Side-chain requirements for an antibody Fv against an Spx/MgsR regulator

A binder at this site on the Spx/MgsR family transcriptional regulator from Idiomarinaceae must cover nonpolar side chains that lie among glutamates and glutamines, on a surface made of strands, loops and helices. Burying hydrocarbon is generally favorable, but a polar group that loses its water needs a new hydrogen-bonding partner. The chemical problem is to obtain the first benefit without leaving the second need unmet. All structures and binding outcomes described here are computed predictions, and none comes from an assay.

Target sequence: MSIVVFGIKNCDTVRKALKWLKEHDVDYQFEDLKTVQLAAGTIEHWVNAVGVDILINKRGTTWRKLPDDDKGELTLPRTVHLIQSHPTLLKRPVVVKNGELTVGFNEAEWQERFSA

Starting Fv: VH: QVQLVESGGGVVRPGRSLRLSCAASGFTISSYNTNWVRQAPGKGLEWVAYISNPGKYSYYRDSVKGRFTISRDDSKNTLYLQMNSLRTEDTAVYYCARNNDPIYTYYIVGWTMAVWGLGTTVTVSS VL: DIVMTQSPLSLSVTPGEPASISCRSSQSLNVILGINMLDWYLQKPGHSPQLLIYLGKNRASGVPDRFSGSGSGTEYTLKISRVEAEDVGVYYCMQRQKYPFTFGQGTKLEIK

In silico complex, binder last:
């Protein structure tokens, strides 16, 4: 059984999530999106699992700094390219537990997900 | 027995169209990611296009984007490559190839092209 | 595009001797957890390609254990511990880290 948390440690939501995991004695691996590479097939799976709207942060600085040509409709090929080039577009944390993917931190949902 | 058989190749003039077919047997083609790969005479392998098993996502190398369309017909268990505006540099043997099931570890990395067809020859010449 | 460069382009080997083929990528193929998005194929004369090695080091079904893959980052190696006559053909590495997926130019293995 494995739990992997993808995020950026300086992000407030990620800090809250990691603190929660430590306080609840949940073992996890942390992967920093700024230093690891995400393969095309991984991003495709994440988009298929939760959808672009859940996965992409359009309200952040990274999105606002994109060239206008890159801000078109988020087809799967464009989404794969954008995330590989700008991993900070991802809403975070992305958490994989036993192959199941969630995005973000919600304490009530996490108590149910990580209990037992 | 798992098998892929391509057909529809031939000799055509530049600017014309061809549709390649890849008939699948021994498995359901819509359950797998599938590819077209080509090999020009005396040259190496070149990935052309890919269609995902969730059904509707397609990827193309730049040199064929806008001219080629990959598709599936689930009722015929068949993969297609529609090739429009053909050029002499499209001359090649065309293979269809199926990915195996993805490997689920911490995220999907998938298997690569484990099942290949026999190939069909496309020649584009004036 | 990620450029894949194979070395050597041609290799002539006495039966029973080892062979080694290198593949270099223009970008790292390393993803997390030691996974490398690189595969090896063999195309025997007159045949379609067949998968040999996936994810850098894993043998495909039916591939003899004399074939092994290694490497990480931008440098990868396929080794054949003892070459047999049936190993003749062209070997290709391929990356699937980024679209478009790209192959090396091929390494032709022949028997002396």
């Amino acid at each position: 059984m494995s739990i992997v948390v993808f995020g950026i440690k300086n992000c407030d939501t990620v800090r809250k999530a990691l603190k929660w995991l430590k306080e609840h004695d949940v073992d996890y691996q942390f992967e920093d999106l700024k230093t690891v590479q995400l393969a095309a097939g991984t991003i495709e799976h994440w988009v298929n699992a939760v959808g672009v709207d859940i996965l992409i942060n359009k309200r952040g600085t990274t999105w606002r700094k994109l060239p206008d040509d890159d801000k078109g409709e988020l087809t799967l090929p464009r989404t794969v390219h954008l995330i590989q080039s700008h991993p900070t577009l991802l809403k975070r944390p992305v958490v994989v537990k036993n192959g199941e993917l969630t995005v973000g931190f919600n304490e009530a949902e996490w108590q149910e997900r990580f209990s037992a | 027995q798992v098998q892929l058989v391509e057909s529809g190749g031939g000799v055509v003039r530049p600017g014309r169209s061809l549709r390649l077919s890849c008939a699948a047997s021994g498995f359901t083609i819509s359950s797998y990611n599938t590819n077209w790969v080509r090999q020009a005479p005396g040259k190496g392998l070149e990935w052309v296009a890919y269609i995902s098993n969730p059904g509707k996502y397609s990827y193309y190398r730049d040199s064929v984007k806008g001219r080629f369309t990959i598709s599936r017909d689930d009722s015929k268990n068949t993969l297609y490559l529609q090739m429009n505006s053909l050029r002499t540099e499209d001359t090649a043997v065309y293979y269809c190839a199926r990915n195996n099931d993805p490997i689920y570890t911490y995220y999907i990395v998938g298997w690569t092209m484990a099942v290949w067809g026999l190939g069909t020859t496309v020649t584009v010449s004036s | 595009d990620i450029v894949m460069t194979q070395s050597p382009l041609s290799l002539s080997v006495t039966p029973g001797e080892p062979a080694s083929i290198s593949c270099r990528s223009s970008q790292s193929l390393n993803v997390i957890l030691g996974i490398n998005m690189l595969d090896w194929y063999l195309q025997k004369p007159g045949h379609s390609p067949q998968l040999l090695i996936y994810l850098g080091k894993n043998r495909a079904s039916g591939v003899p254990d004399r074939f092994s893959g290694s490497g990480s980052g931008t440098e990868y190696t396929l080794k054949i511990s003892r070459v047999e006559a049936e190993d003749v053909g062209v070997y290709y590495c391929m990356q699937r880290q980024k679209y478009p997926f790209t192959f090396g130019q091929g390494t032709k293995l022949e028997i002396k």

HC and LC mark residues of the antibody's heavy and light chains, and residues without either prefix belong to the target. Numbering is sequential along each chain. Each round mutates the template, meaning the best design so far.

1. HC Tyr106Pro, in CDR-H3, is favored by the calculation and becomes the template. The tyrosine lies against Ser2 and Val4 of the target, whereas the proline reaches only Ser2. A lost contact does not explain a gain, but proline restricts the backbone and may help hold the loop in a suitable shape.

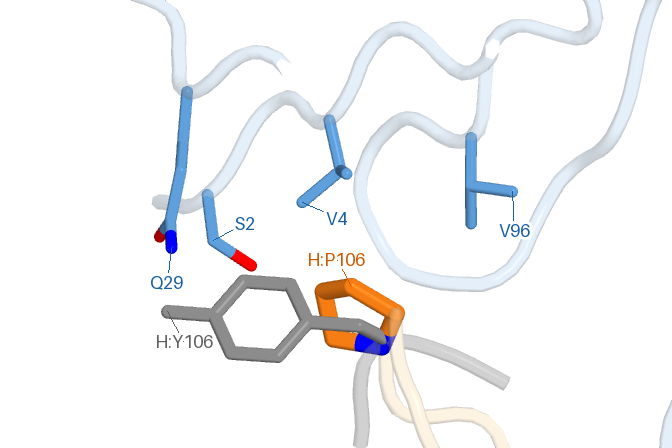
HC Tyr106Pro near target Ser2, Val4, Gln29 and Val96, with the old side chain gray, the new one orange and target residues blue. In every panel, a dashed line is a polar contact in that particular model; the text goes by what most predictions agree on, which may be fewer bonds.

2. HC Val109Glu, also in CDR-H3, is predicted to bind more weakly, so valine stays. The valine rests against His45, while the glutamate only grazes Thr42, and HC Trp111 gains a contact with Gly41. The likely cost is the exchange of nonpolar packing for a charge that finds no partner.

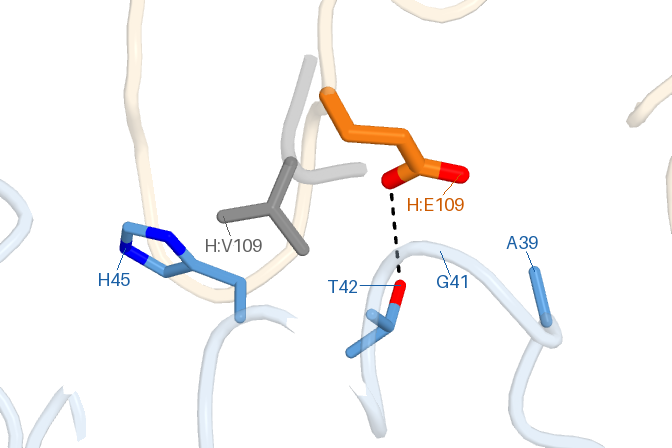
HC Val109Glu with target Ala39, Gly41, Thr42 and His45.

3. LC Tyr99Leu, in CDR-L3, is strongly disfavored and is discarded. The tyrosine packs against Ala40 and Val80 and forms a hydrogen bond with Glu44. Leucine keeps only Ala40, and an added contact between HC Trp111 and Gly41 does not compensate. Tyrosine appears to suit this helical surface because it both covers nonpolar groups and offers a hydroxyl to the carboxylate.

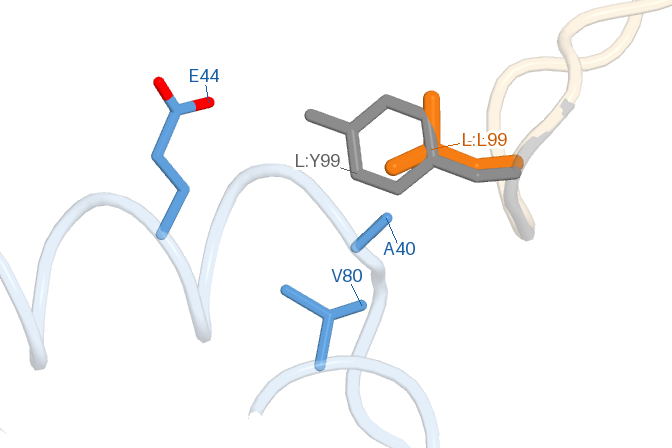
LC Tyr99Leu with target Ala40, Glu44 and Val80.

4. With LC Asn30Leu, in CDR-L1, the Fv is predicted to bind more tightly, and the mutation is carried forward. A backbone hydrogen bond to Gln37 gives way to a glancing contact, and LC Gln97 no longer packs against Ala39. These losses leave the improvement unexplained, although an effect on the loop's own packing is possible.

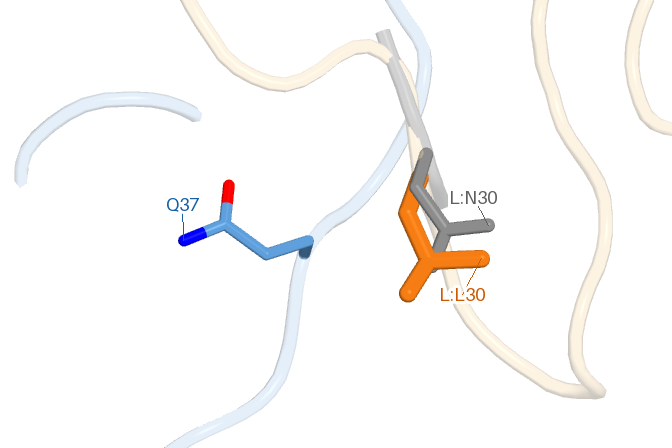
LC Asn30Leu beside target Gln37.

5. HC Tyr50Gly, in CDR-H2, leaves predicted binding about the same, and the template keeps its tyrosine. That side chain packs against Glu44 and hydrogen-bonds to it, while glycine makes no lasting contact. In the mutant, however, HC Tyr59 bonds to Glu44, HC Asn53 forms a backbone hydrogen bond with Asn48, and HC Tyr57 meets Pro77. These neighbors may make up for the loss.

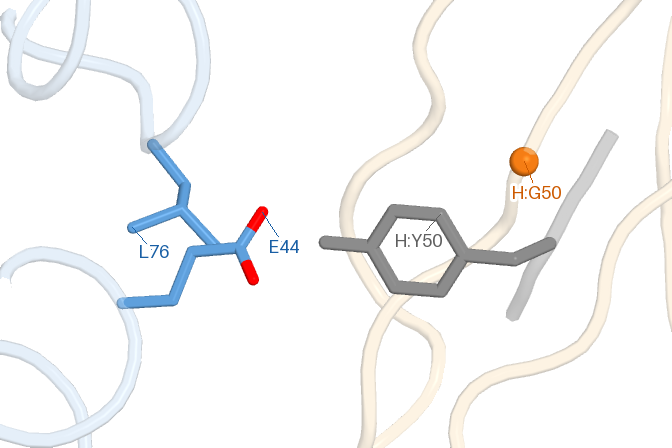
HC Tyr50Gly with target Glu44 and Leu76.

6. LC Met37Leu, in CDR-L1, is disfavored by the calculation and is not kept. Both side chains lie against Ala39, and LC Lys98 gains a contact with Gln84, so the contacts offer no clear cause. Flexible, unbranched methionine may fit around the small alanine more easily than branched leucine.

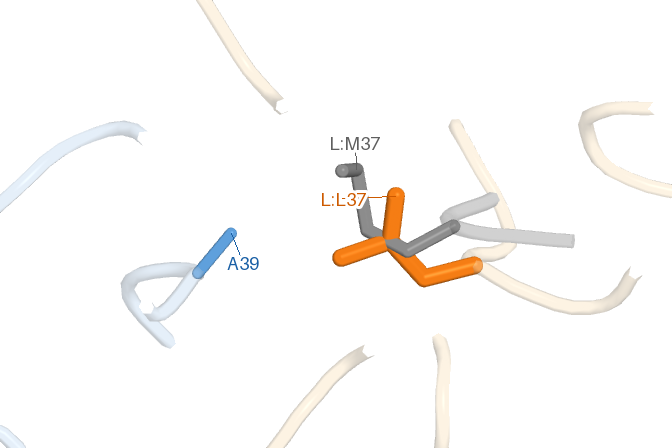
LC Met37Leu beside target Ala39.

7. LC Ile32Trp, in CDR-L1, makes little difference to the prediction, and isoleucine remains. The isoleucine touches Phe6, Glu31 and Val36 and shares a main-chain hydrogen bond with Gln37. Tryptophan preserves all of these and extends to Val4, Leu38 and Thr42. The wider coverage brings no net advantage, perhaps because accommodating the indole has a cost of its own.

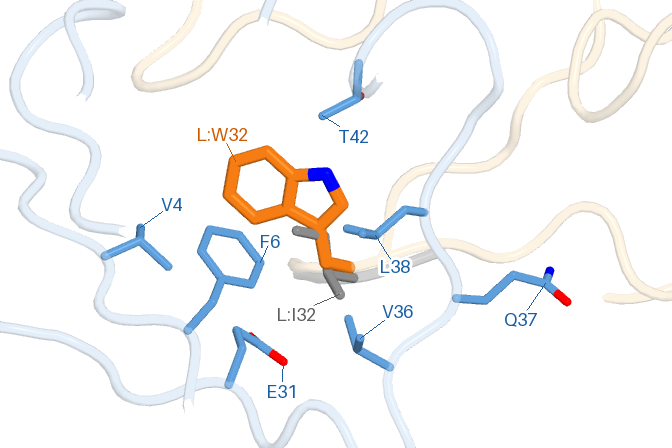
LC Ile32Trp among target Val4, Phe6, Glu31, Val36, Gln37, Leu38 and Thr42.

8. HC Tyr57Val in CDR-H2 and HC Trp111Tyr in CDR-H3 together give tighter predicted binding, and both enter the template. HC Val57 keeps the contact with Leu76 and adds Pro77, a plausible match of aliphatic surfaces, while HC Tyr111 gives up the tryptophan's contact with Gly41. Elsewhere, LC Ile32 reaches Leu38, LC Leu33 meets Glu31, LC Gln97 hydrogen-bonds to Gln37, and HC Ile108 leaves His45. The adjustment spans both chains, and neither mutation can be credited alone.

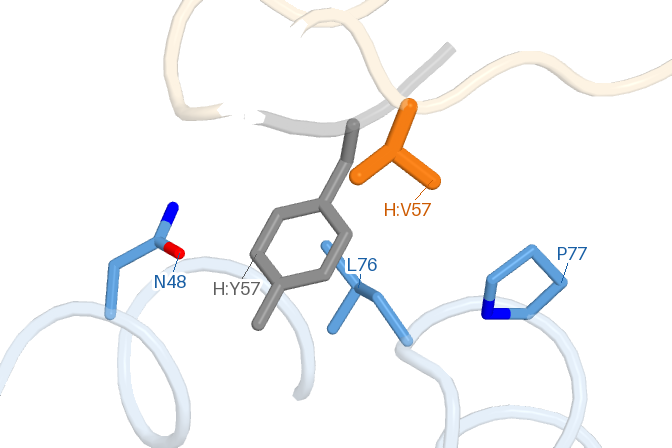
HC Tyr57Val with target Asn48, Leu76 and Pro77.

9. LC Gln97Leu, in CDR-L3, is neither favored nor disfavored, so the template stands. Leucine replaces the hydrogen bond to Gln37 with packing against Gln37 and Ala39, and the backbone bonds with Ala40 and Gln84 persist. LC Ile32 loses its bond with Gln37 and its contact with Leu38, and LC Leu33 parts from Glu31. The new packing may roughly offset these losses.

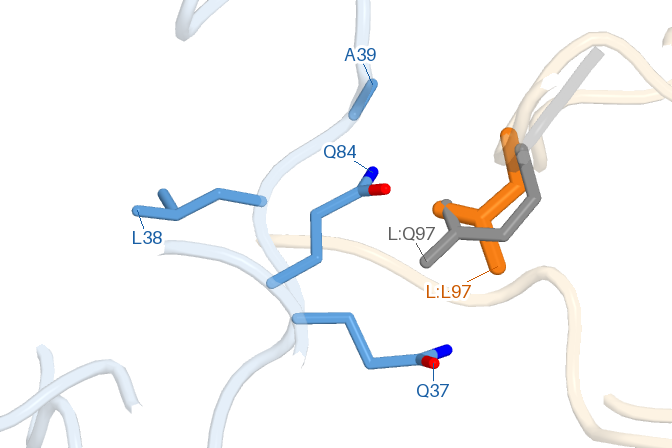
LC Gln97Leu with target Gln37, Leu38, Ala39 and Gln84.

10. The pair HC Pro54Ile in CDR-H2 and HC Asp101Thr in CDR-H3 is predicted to weaken binding, and neither is retained. HC Pro54 only brushes Asn48, and its replacement has no persistent contact. HC position 101 has none before or after. The penalty is probably indirect, and this round cannot divide it between the mutations.

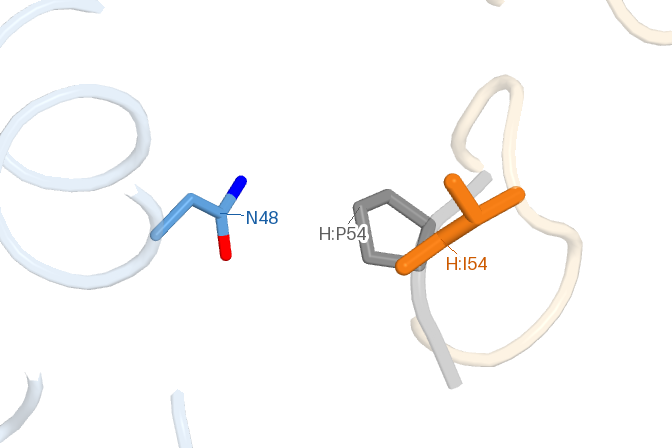
HC Pro54Ile near target Asn48.

11. For HC Val109Tyr, in CDR-H3, the prediction is essentially unchanged, and valine stays. In this template the valine makes only marginal contact with Thr42, as does the tyrosine. Since a large neutral ring is tolerated, the glutamate penalty in round 2 more likely reflects charge than size, although the templates differ.

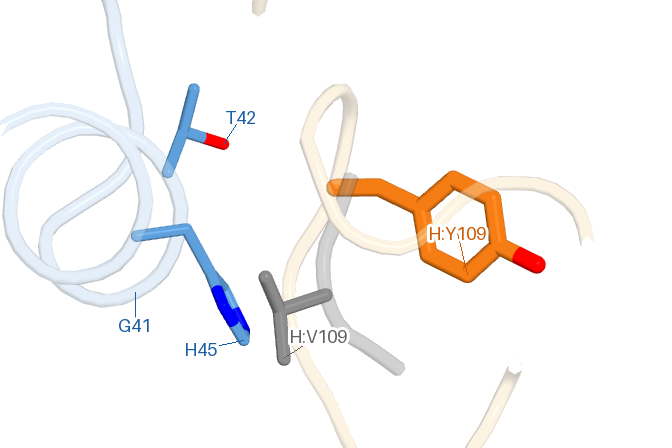
HC Val109Tyr with target Gly41, Thr42 and His45.

12. HC Pro54Ile on its own is disfavored, and the proline is kept. Both residues barely reach Asn48, so direct contact does not account for the difference. Proline may instead help set the shape of CDR-H2. This mutation could suffice to explain round 10, while the separate effect of HC Asp101Thr remains unknown.

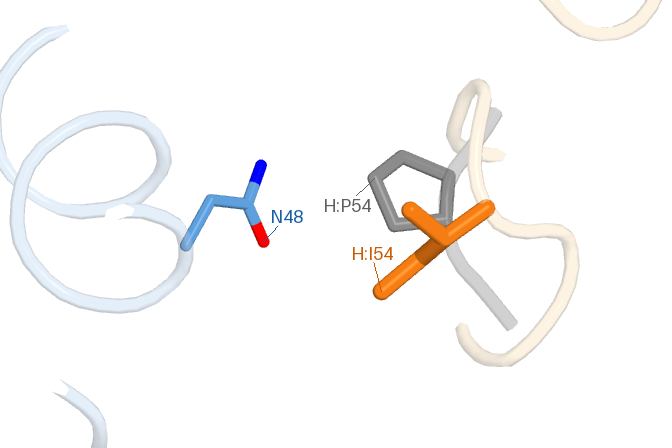
HC Pro54Ile beside target Asn48.

13. A design with both HC Tyr107Gly and HC Val109Tyr, in CDR-H3, is predicted to bind far more weakly and is set aside. HC Tyr107 packs against Val4 on a target strand, whereas glycine merely skims Thr42, His45 and Trp46. HC position 109 loses its faint contact with Thr42. Because HC Val109Tyr alone is neutral in round 11, the glycine is the likely cause, through lost aromatic packing or a looser loop, though the two mutations may interact.

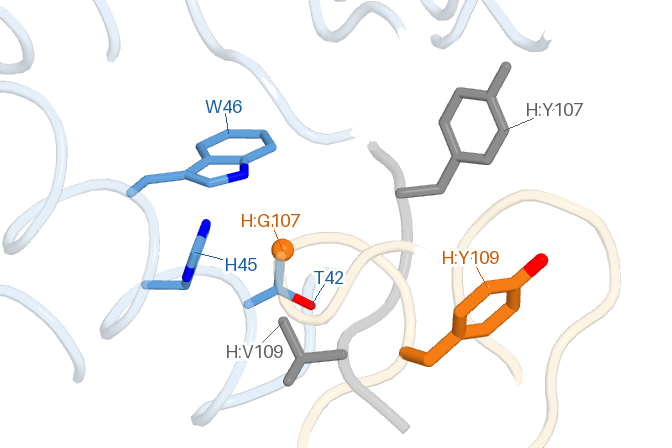
HC Tyr107Gly and HC Val109Tyr with target Thr42, His45 and Trp46, the old binder superimposed on the new pose.

14. LC Val31Leu, in CDR-L1, is heavily disfavored by the calculation, and the template is unchanged. The valine sits against Gln37 and Ala39 in a target loop. The mutant cannot be placed reliably on the target, so its contacts are unknown. One tentative reading is that the space admits a compact, beta-branched side chain but not a longer one.

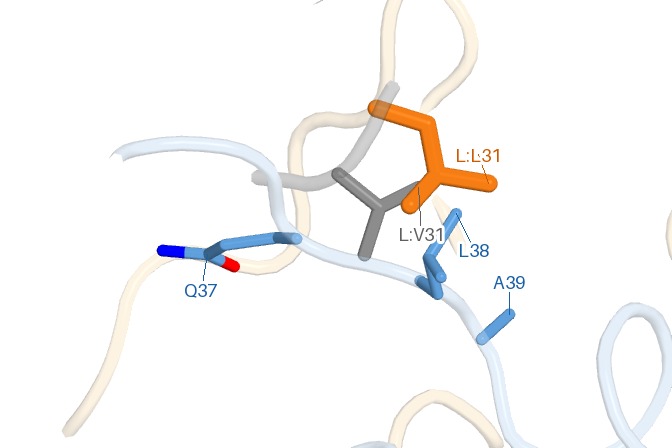
LC Val31Leu with target Gln37, Leu38 and Ala39.

The best design overall is the template from round 8, which carries HC Tyr57Val, HC Tyr106Pro, HC Trp111Tyr and LC Asn30Leu. It is predicted to bind far more tightly than the starting Fv, and its interface is modelled with confidence. In this model HC Pro106 rests against target Gly99, and LC Leu30 makes the backbone hydrogen bond to Gln37 first seen with asparagine.

Final Fv: VH: QVQLVESGGGVVRPGRSLRLSCAASGFTISSYNTNWVRQAPGKGLEWVAYISNPGKVSYYRDSVKGRFTISRDDSKNTLYLQMNSLRTEDTAVYYCARNNDPIYTPYIVGYTMAVWGLGTTVTVSS VL: DIVMTQSPLSLSVTPGEPASISCRSSQSLLVILGINMLDWYLQKPGHSPQLLIYLGKNRASGVPDRFSGSGSGTEYTLKISRVEAEDVGVYYCMQRQKYPFTFGQGTKLEIK

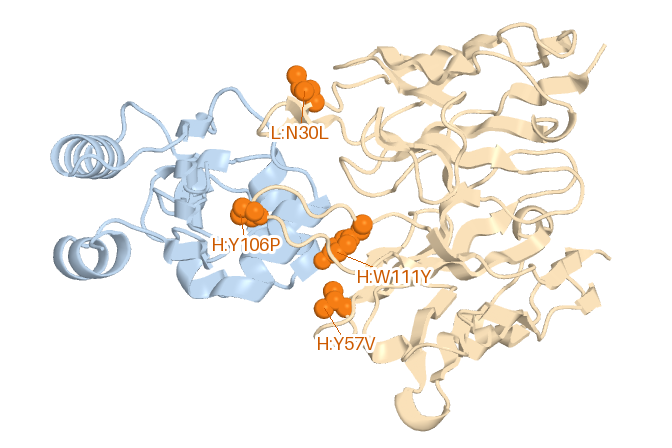
The final complex, with the target pale blue, the Fv pale orange and side chains that differ from the start as orange spheres.

The predictions favor a binder whose light chain follows the target from Val36 to Ala40, with backbone hydrogen bonds at LC positions 28, 30, 32 and 97 and closely fitted nonpolar side chains. They prefer compact valine at LC 31, flexible methionine at LC 37, and tyrosine at LC 99 to cover Ala40 and bond to Glu44. Leucine is disfavored at all three, most severely at LC 31 and LC 99, yet is preferred to asparagine at LC 30.

In the heavy chain, the calculation favors an aromatic ring at HC 107 against Val4, prolines at HC 54 and HC 106, and valine at HC 57 against Leu76 and Pro77 in combination with tyrosine at HC 111. It argues against glutamate at HC 109 and, by inference, glycine at HC 107. Extra bulk at LC 32 or HC 109 brings no predicted gain, which suggests that this surface rewards fit and loop shape more than side-chain size.